User: A phenylalanine on a loop of polynucleotide kinase meets the second helix of a 63-residue minibinder. How does the rest of the binder sit?

Target: MREVYIFDIDGCVMSPIFPDFNNNESREKVVGDAVHNGNGIKLFPDFVKYYKKYCTQAESIFFITGRKRSEFGKLTNKHLLPLVNIKKFSVIYYPEAKPHKIRKYFNWKAKKIKAIIKSTTNKKDINIAKKVNYIFNIFDDLNDYFLKIRRYKDKQDVQIRLTLIEDENSWNQFLQ

Starting binder: RRKTDEELLDEFYRKLTAIAERQEAGDPSASAEIVRLTAKYRPRLSSKQAKKRLYLIVFLAVF

Structure prediction before any mutation:
Amino acid sequence: MREVYIFDIDGCVMSPIFPDFNNNESREKVVGDAVHNGNGIKLFPDFVKYYKKYCTQAESIFFITGRKRSEFGKLTNKHLLPLVNIKKFSVIYYPEAKPHKIRKYFNWKAKKIKAIIKSTTNKKDINIAKKVNYIFNIFDDLNDYFLKIRRYKDKQDVQIRLTLIEDENSWNQFLQ
Amino acid sequence: RRKTDEELLDEFYRKLTAIAERQEAGDPSASAEIVRLTAKYRPRLSSKQAKKRLYLIVFLAVF
């Protein structure tokens, strides 16, 4: 049995970065202030404990975020730095050219998760005749796309675990 | 009758989209309008999930 982990960032594994809006400020200044304020935000301690306990044996680990790499890539690297020496991961950023609309965002996230599942289960190797069973563990503080993933699960022969993270205390349930 | 969280978020989204278009066009008042609109809608939402969706809508519109 091989396990894949997929995490949202803001609101899921850490407190969300908070925009600071001011009158007459450019978008560039608003982004800069959000990055500055974000330097003080750390991963939830119980999420880090979860990562140490369960993710060290993972097949693969993905963070999927609505952050754009050009604006938040350095900040995101800083936020996730405590995890690098525990187990390597990939970060999937919201596309630079795609408009930021909430329905498009959730459709995009569902599409990326389906692509991860498809690419993982369709890997060709020398043992393709030996079926590899996968569990996909998906964590998010918003469940708007979960139904799309559940319907996709019904069409695929895989196990998918969807967990809604309500706040930082949600991680403690896995550490008992 | 009282509006549901879904109705409030739909209304907020439509109003925010119009302001965000002006922000992209360089209107210097747009950021302050986003803050005021957010402050108007956030206390009217009943659920924690709806408040999280409000934040996401703002994040997506501004960033």

Advisor: Its third helix supplies most contacts, and its terminal Phe63 nestles among target Pro19, Val30, Val31, Ala34 and Phe72. All structures and binding outcomes here are computed from modelled interfaces, not measured.

User: Do S29A and K52I together make the association less stable?

Advisor: Yes, predicted stability falls. Binder Ser29 has no steady contact, but Lys52 forms a salt bridge with target Asp141 and hydrogen-bonds to the Glu166 backbone. The mutant cannot be placed reliably; losing those bonds may be why, though neither substitution is isolated.

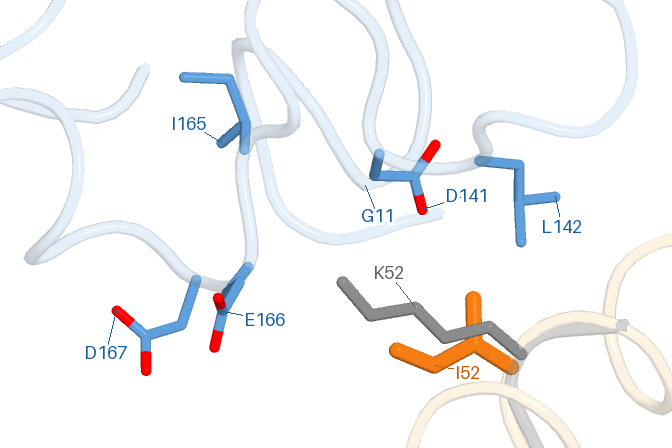
K52I overlaid on the earlier pose near target Asp141 and Glu166, with the old side chain gray, the new orange and target residues blue. In every panel, a dashed line is a polar contact in that particular model; the text counts only contacts that most of the models share.

User: How does I57L affect binding?

Advisor: Negative, by prediction. Ile57, in the binder's third helix, rests against target Ile102. Leucine is similarly hydrophobic, yet leaves the pose uncertain, so contacts offer no explanation.

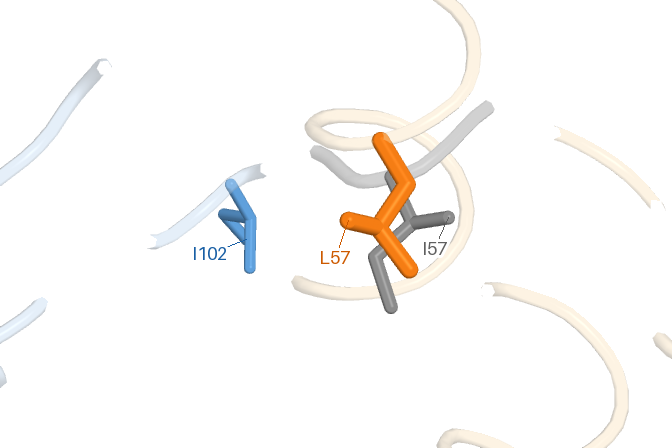
I57L beside target Ile102.

User: True or false: Q23F would outperform the parent sequence, meaning the best design so far.

Advisor: True, by a wide predicted margin. Gln23, in the binder's first helix, has no lasting contact, whereas phenylalanine lies against target Phe21, Ser26, Arg27 and Val30. The ring probably shields this partly hydrophobic patch from water. Q23F is kept.

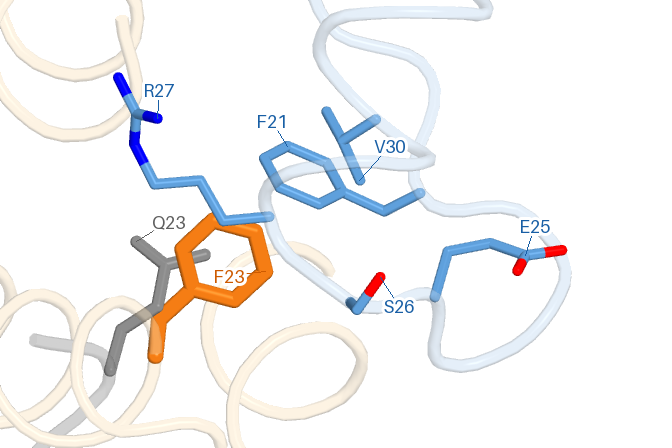
Q23F among target Phe21, Ser26, Arg27 and Val30.

User: Do L56G and I57V destabilize the association?

Advisor: Yes, the modelled complex is much less stable. Binder Leu56 touches target Ile102, Tyr105 and Phe106; glycine loses these contacts, while Val57 still reaches Ile102. Glycine may also loosen the helix, though this pair cannot apportion blame.

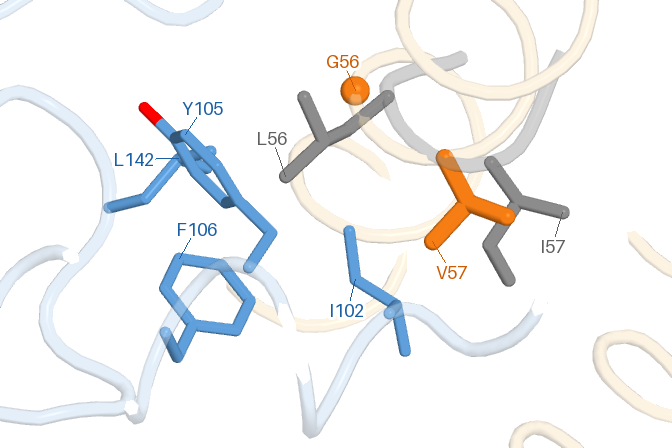
L56G and I57V near target Ile102, Tyr105 and Phe106.

User: What's the effect of F63D?

Advisor: Negative, and strongly so in the prediction. The binder's terminal ring fills a hydrophobic pocket that includes target Val31 and Phe72, and the mutant has no dependable pose. A short, charged side chain probably suits that pocket poorly.

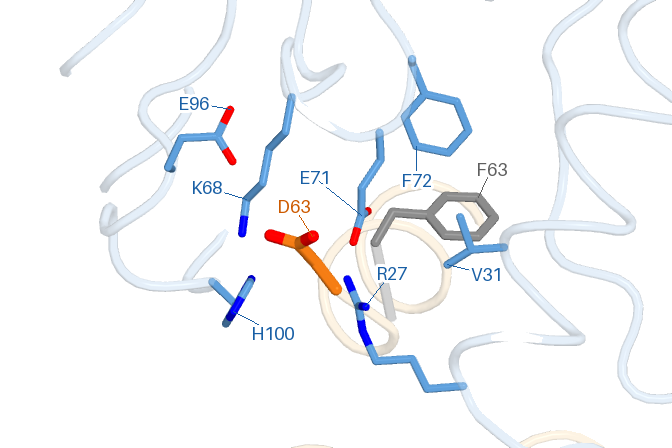
F63D overlaid on the earlier pose near target Arg27, Val31 and Phe72.

User: True or false: E24H with R53K would beat the parent sequence.

Advisor: True, predicted binding improves. Binder Glu24 only grazes target Arg27, while histidine packs against it and forms a hydrogen bond. Binder Lys53 keeps arginine's salt bridge to target Asp144, loses the hydrogen bond to Asn143 and adds contact with Phe106. Either substitution could be responsible, and both carry forward.

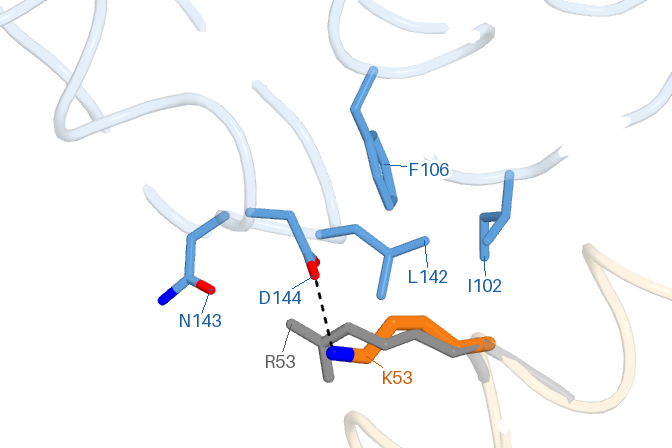
R53K near target Phe106, Asn143 and Asp144.

User: Is the association less stable with I57V and F59L?

Advisor: Yes, far less, as computed. Binder Val57 retains contact with target Ile102, but Leu59 touches target Phe18 instead of Ile17 and Arg67, where the phenylalanine rests. The smaller side chain may be unable to span that surface.

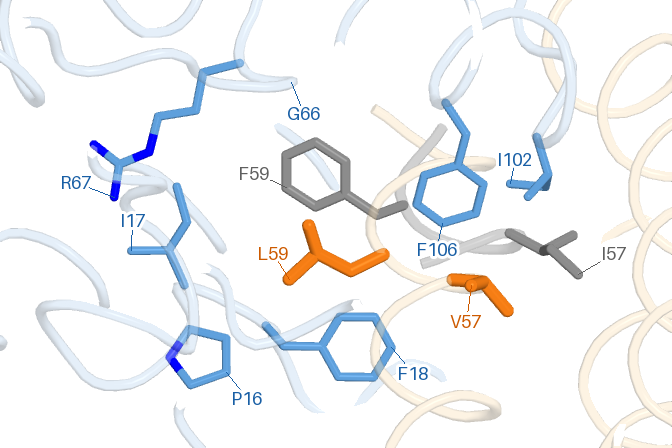
F59L and I57V near target Ile17, Phe18, Arg67 and Ile102.

User: A verdict on the effect of Y55R?

Advisor: Neutral, in the model. Tyrosine and arginine at this third-helix position both lean on target Phe18, suggesting the contact needs no aromatic ring. The parent sequence keeps Tyr55.

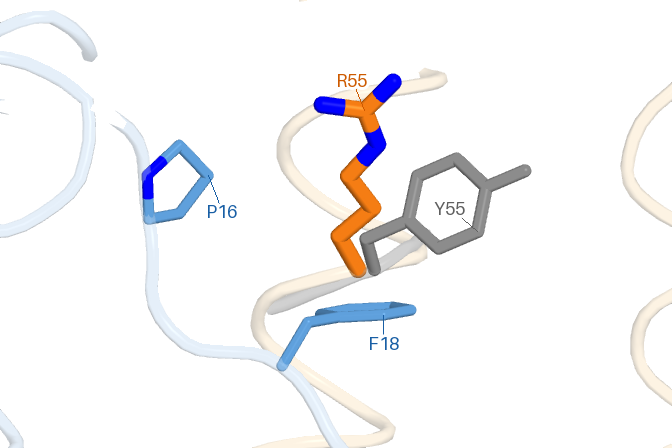
Y55R beside target Pro16 and Phe18.

User: True or false: the F23H mutant would bind better than the parent sequence.

Advisor: False, it is expected to fall far behind. Histidine keeps contact with target Arg27 but loses Phe21, Ser26 and Val30. A smaller, more polar ring apparently covers this patch less well.

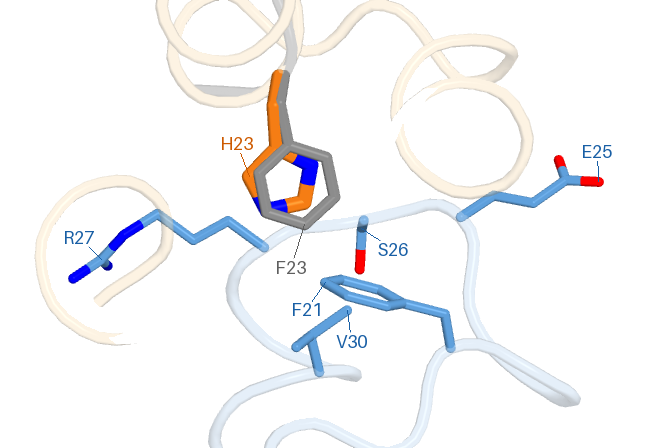
F23H among target Phe21, Arg27 and Val30.

User: Does L60M make the complex less stable?

Advisor: Yes, its computed stability drops. Near the end of the binder's third helix, methionine preserves leucine's contacts with target Tyr94, His100 and Tyr105 but misses Ile102. Leucine's shape may fit more snugly.

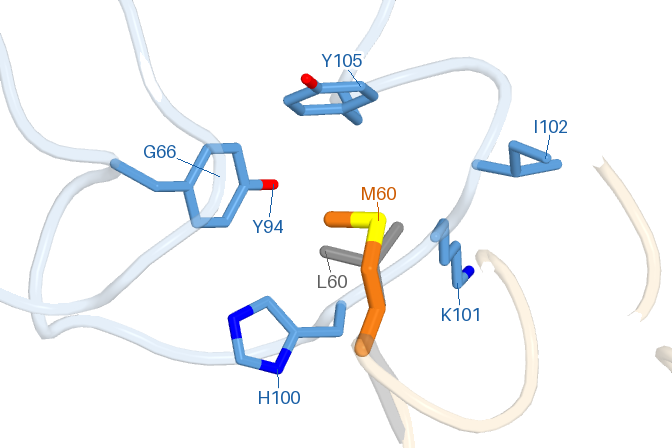
L60M among target Tyr94, His100, Ile102 and Tyr105.

User: What does Y13E do to binding?

Advisor: Positive, the prediction says. In the binder's first helix, glutamate lies against target Lys101 as tyrosine does, and adds a hydrogen bond to the Ile102 backbone. That bond, perhaps helped by the lysine's opposite charge, could explain the gain. Y13E joins the parent sequence.

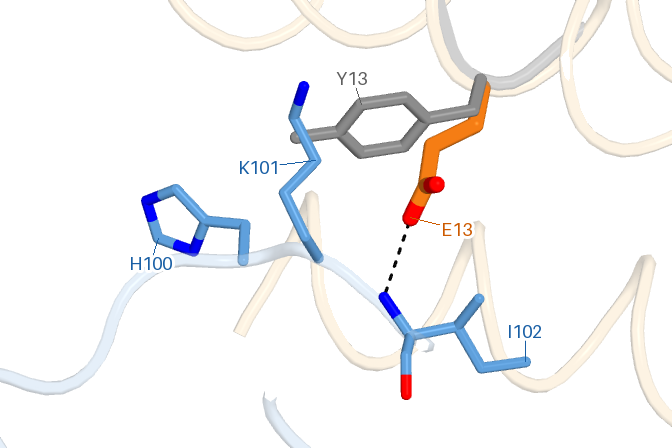
Y13E beside target Lys101 and Ile102.

User: True or false: Y55A would outperform the parent sequence.

Advisor: False, they are predicted to tie. Even alanine touches target Phe18, so tyrosine's bulk seems to add little. The substitution is not adopted.

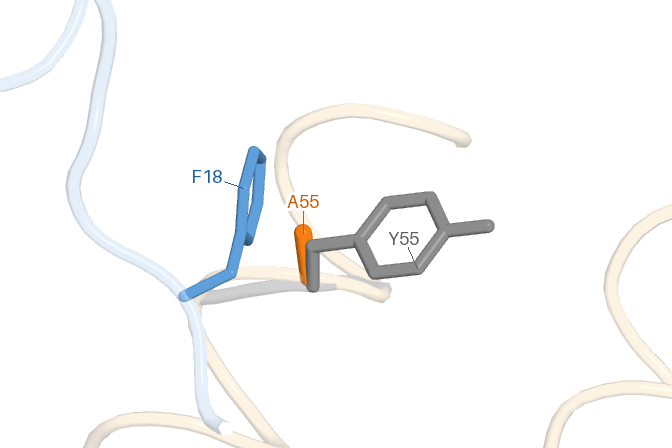
Y55A beside target Phe18.

User: Does L60D reduce the association's stability?

Advisor: Yes, the modelled association weakens. Binder Leu60 sits against target His100, Ile102 and Tyr105, whereas aspartate only skims the site and misses Ile102. As with methionine, lost hydrophobic packing is a plausible cause.

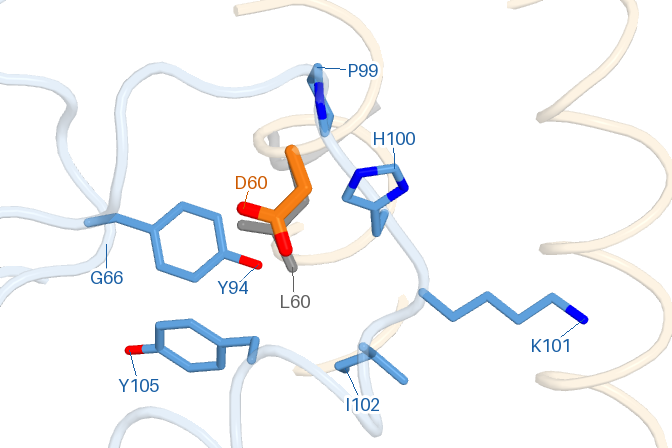
L60D near target His100, Ile102 and Tyr105.

User: What's the effect of F23Q with V35K?

Advisor: Neutral, as predicted. Binder Gln23 retains only target Arg27 from the ring's contacts. In the second helix, Lys35 keeps valine's packing against target Phe21 and adds a hydrogen bond to its backbone. That might offset losing the ring, but V35K is not tested alone. Neither is kept.

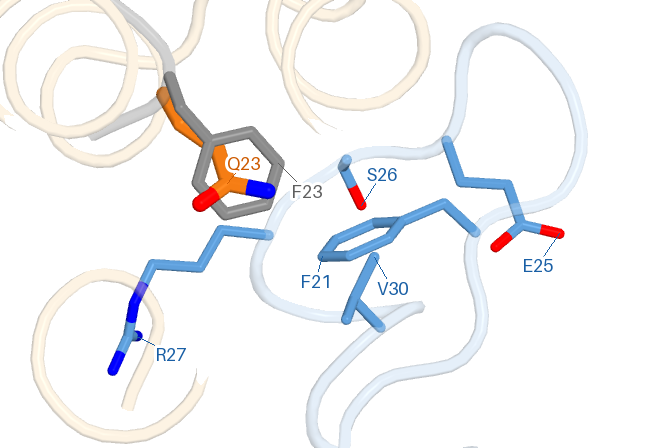
F23Q among target Phe21, Arg27 and Val30.

User: True or false: V35G with I57M would surpass the parent sequence.

Advisor: False, computed binding is about equal. Binder Gly35 nearly loses valine's contact with target Phe21, while Met57 still meets target Ile102. New contacts from binder Pro28 and Ser31 to target Glu25 may compensate. The parent sequence stands.

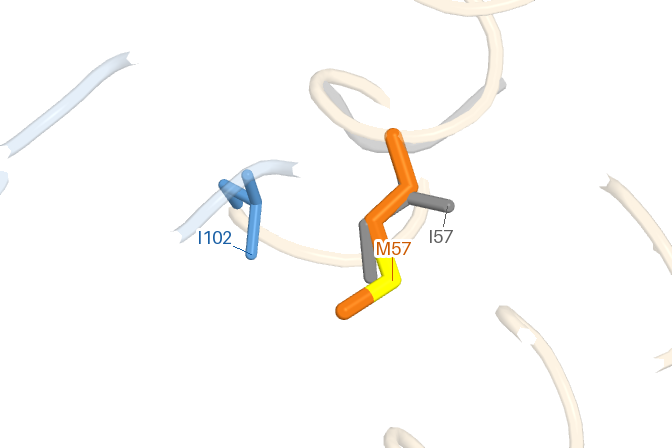
I57M beside target Ile102.

User: Does I57V alone make the association less stable?

Advisor: No, predicted stability is about the same. Valine preserves the contact with target Ile102, and the binder keeps Ile57. This points to L56G and F59L as the likely causes of the earlier large losses, although the parent sequence has since changed.

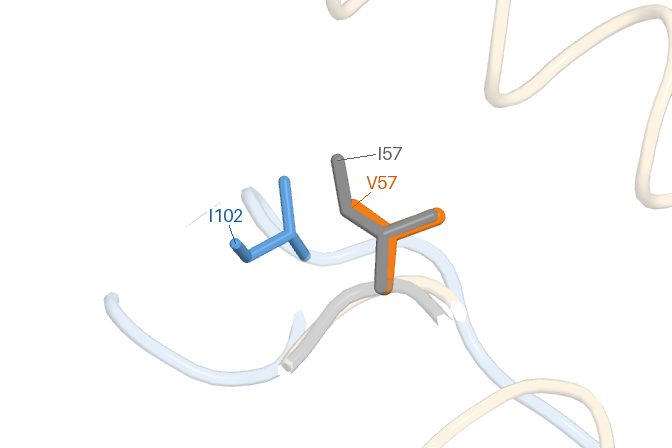
I57V beside target Ile102.

User: And the effect of K52V with L60T?

Advisor: Negative, according to the model. Binder Val52 still touches target Leu142 but loses lysine's bonds to Asp141 and Glu166. Binder Thr60 trades leucine's packing for a hydrogen bond to the target's His100 backbone. Either loss could account for the decline.

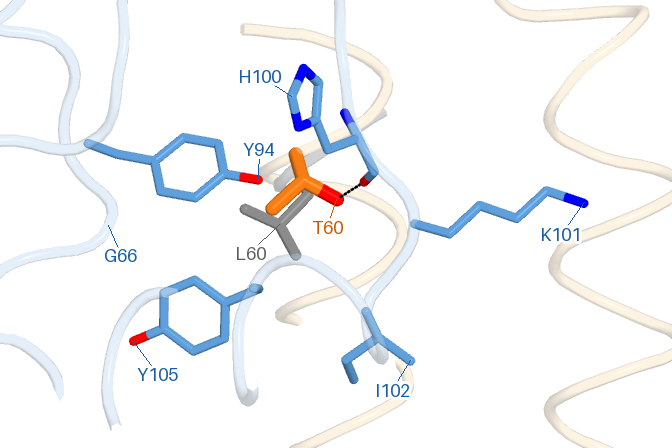
L60T near target His100, Ile102 and Tyr105.

User: True or false: H24D with K48P would outperform the parent sequence.

Advisor: False, a tie is expected. Binder Asp24 replaces histidine's contacts with salt bridges to target Arg27 and Lys98, perhaps an even trade. Binder Lys48 only brushes target Glu166 and Asp167, so proline has little contact to lose. Neither carries forward.

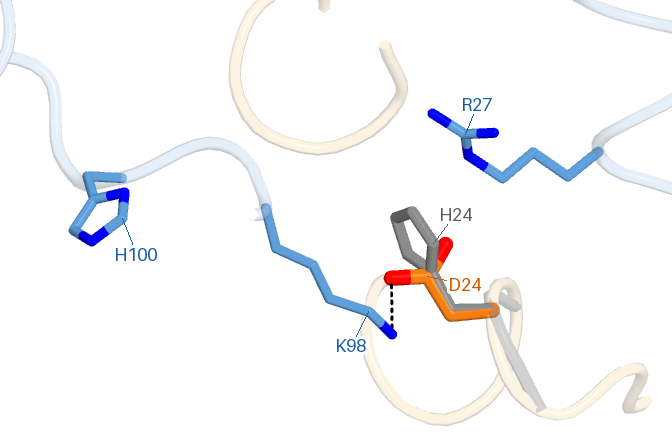
H24D near target Arg27 and Lys98.

User: Which design comes out best overall?

Advisor: The one carrying Y13E, Q23F, E24H and R53K, which has a confidently modelled interface and is predicted to bind far better than the start.

Final binder: RRKTDEELLDEFERKLTAIAERFHAGDPSASAEIVRLTAKYRPRLSSKQAKKKLYLIVFLAVF

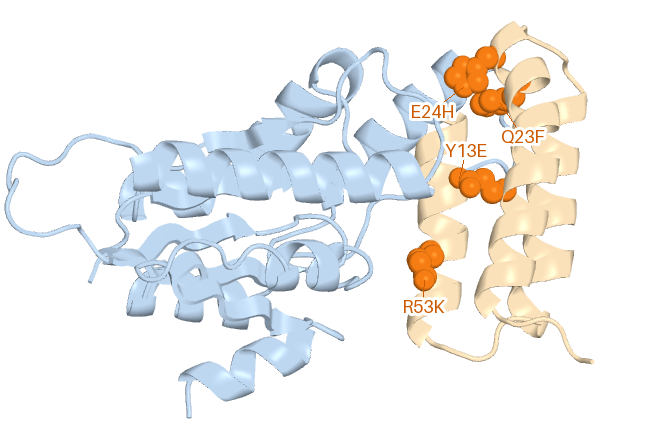
The final complex, with the target pale blue, the binder pale orange and the substituted side chains as orange spheres.

User: What does this target want from a binder?

Advisor: The predictions favor a hydrophobic core: binder Leu56 and Leu60 against target Ile102 and Tyr105, binder Phe59 against target Ile17 and Arg67, and binder Phe63 in the pocket by target Phe72. Binder Phe23 extends that surface to target Phe21 and Val30, although glutamine there is tolerated alongside V35K.

Around the core, they favor complementary polar groups: binder Glu13 by the target's Ile102 backbone, positive charges at binder positions 52 and 53 facing target Asp141 and Asp144, and a partner for target Arg27 at binder position 24. Binder position 55 is permissive, and 57 accepts valine but fares worse with leucine. They argue against shrinking the core side chains, placing aspartate at binder position 60 or 63, or replacing the binder's Phe23 with histidine.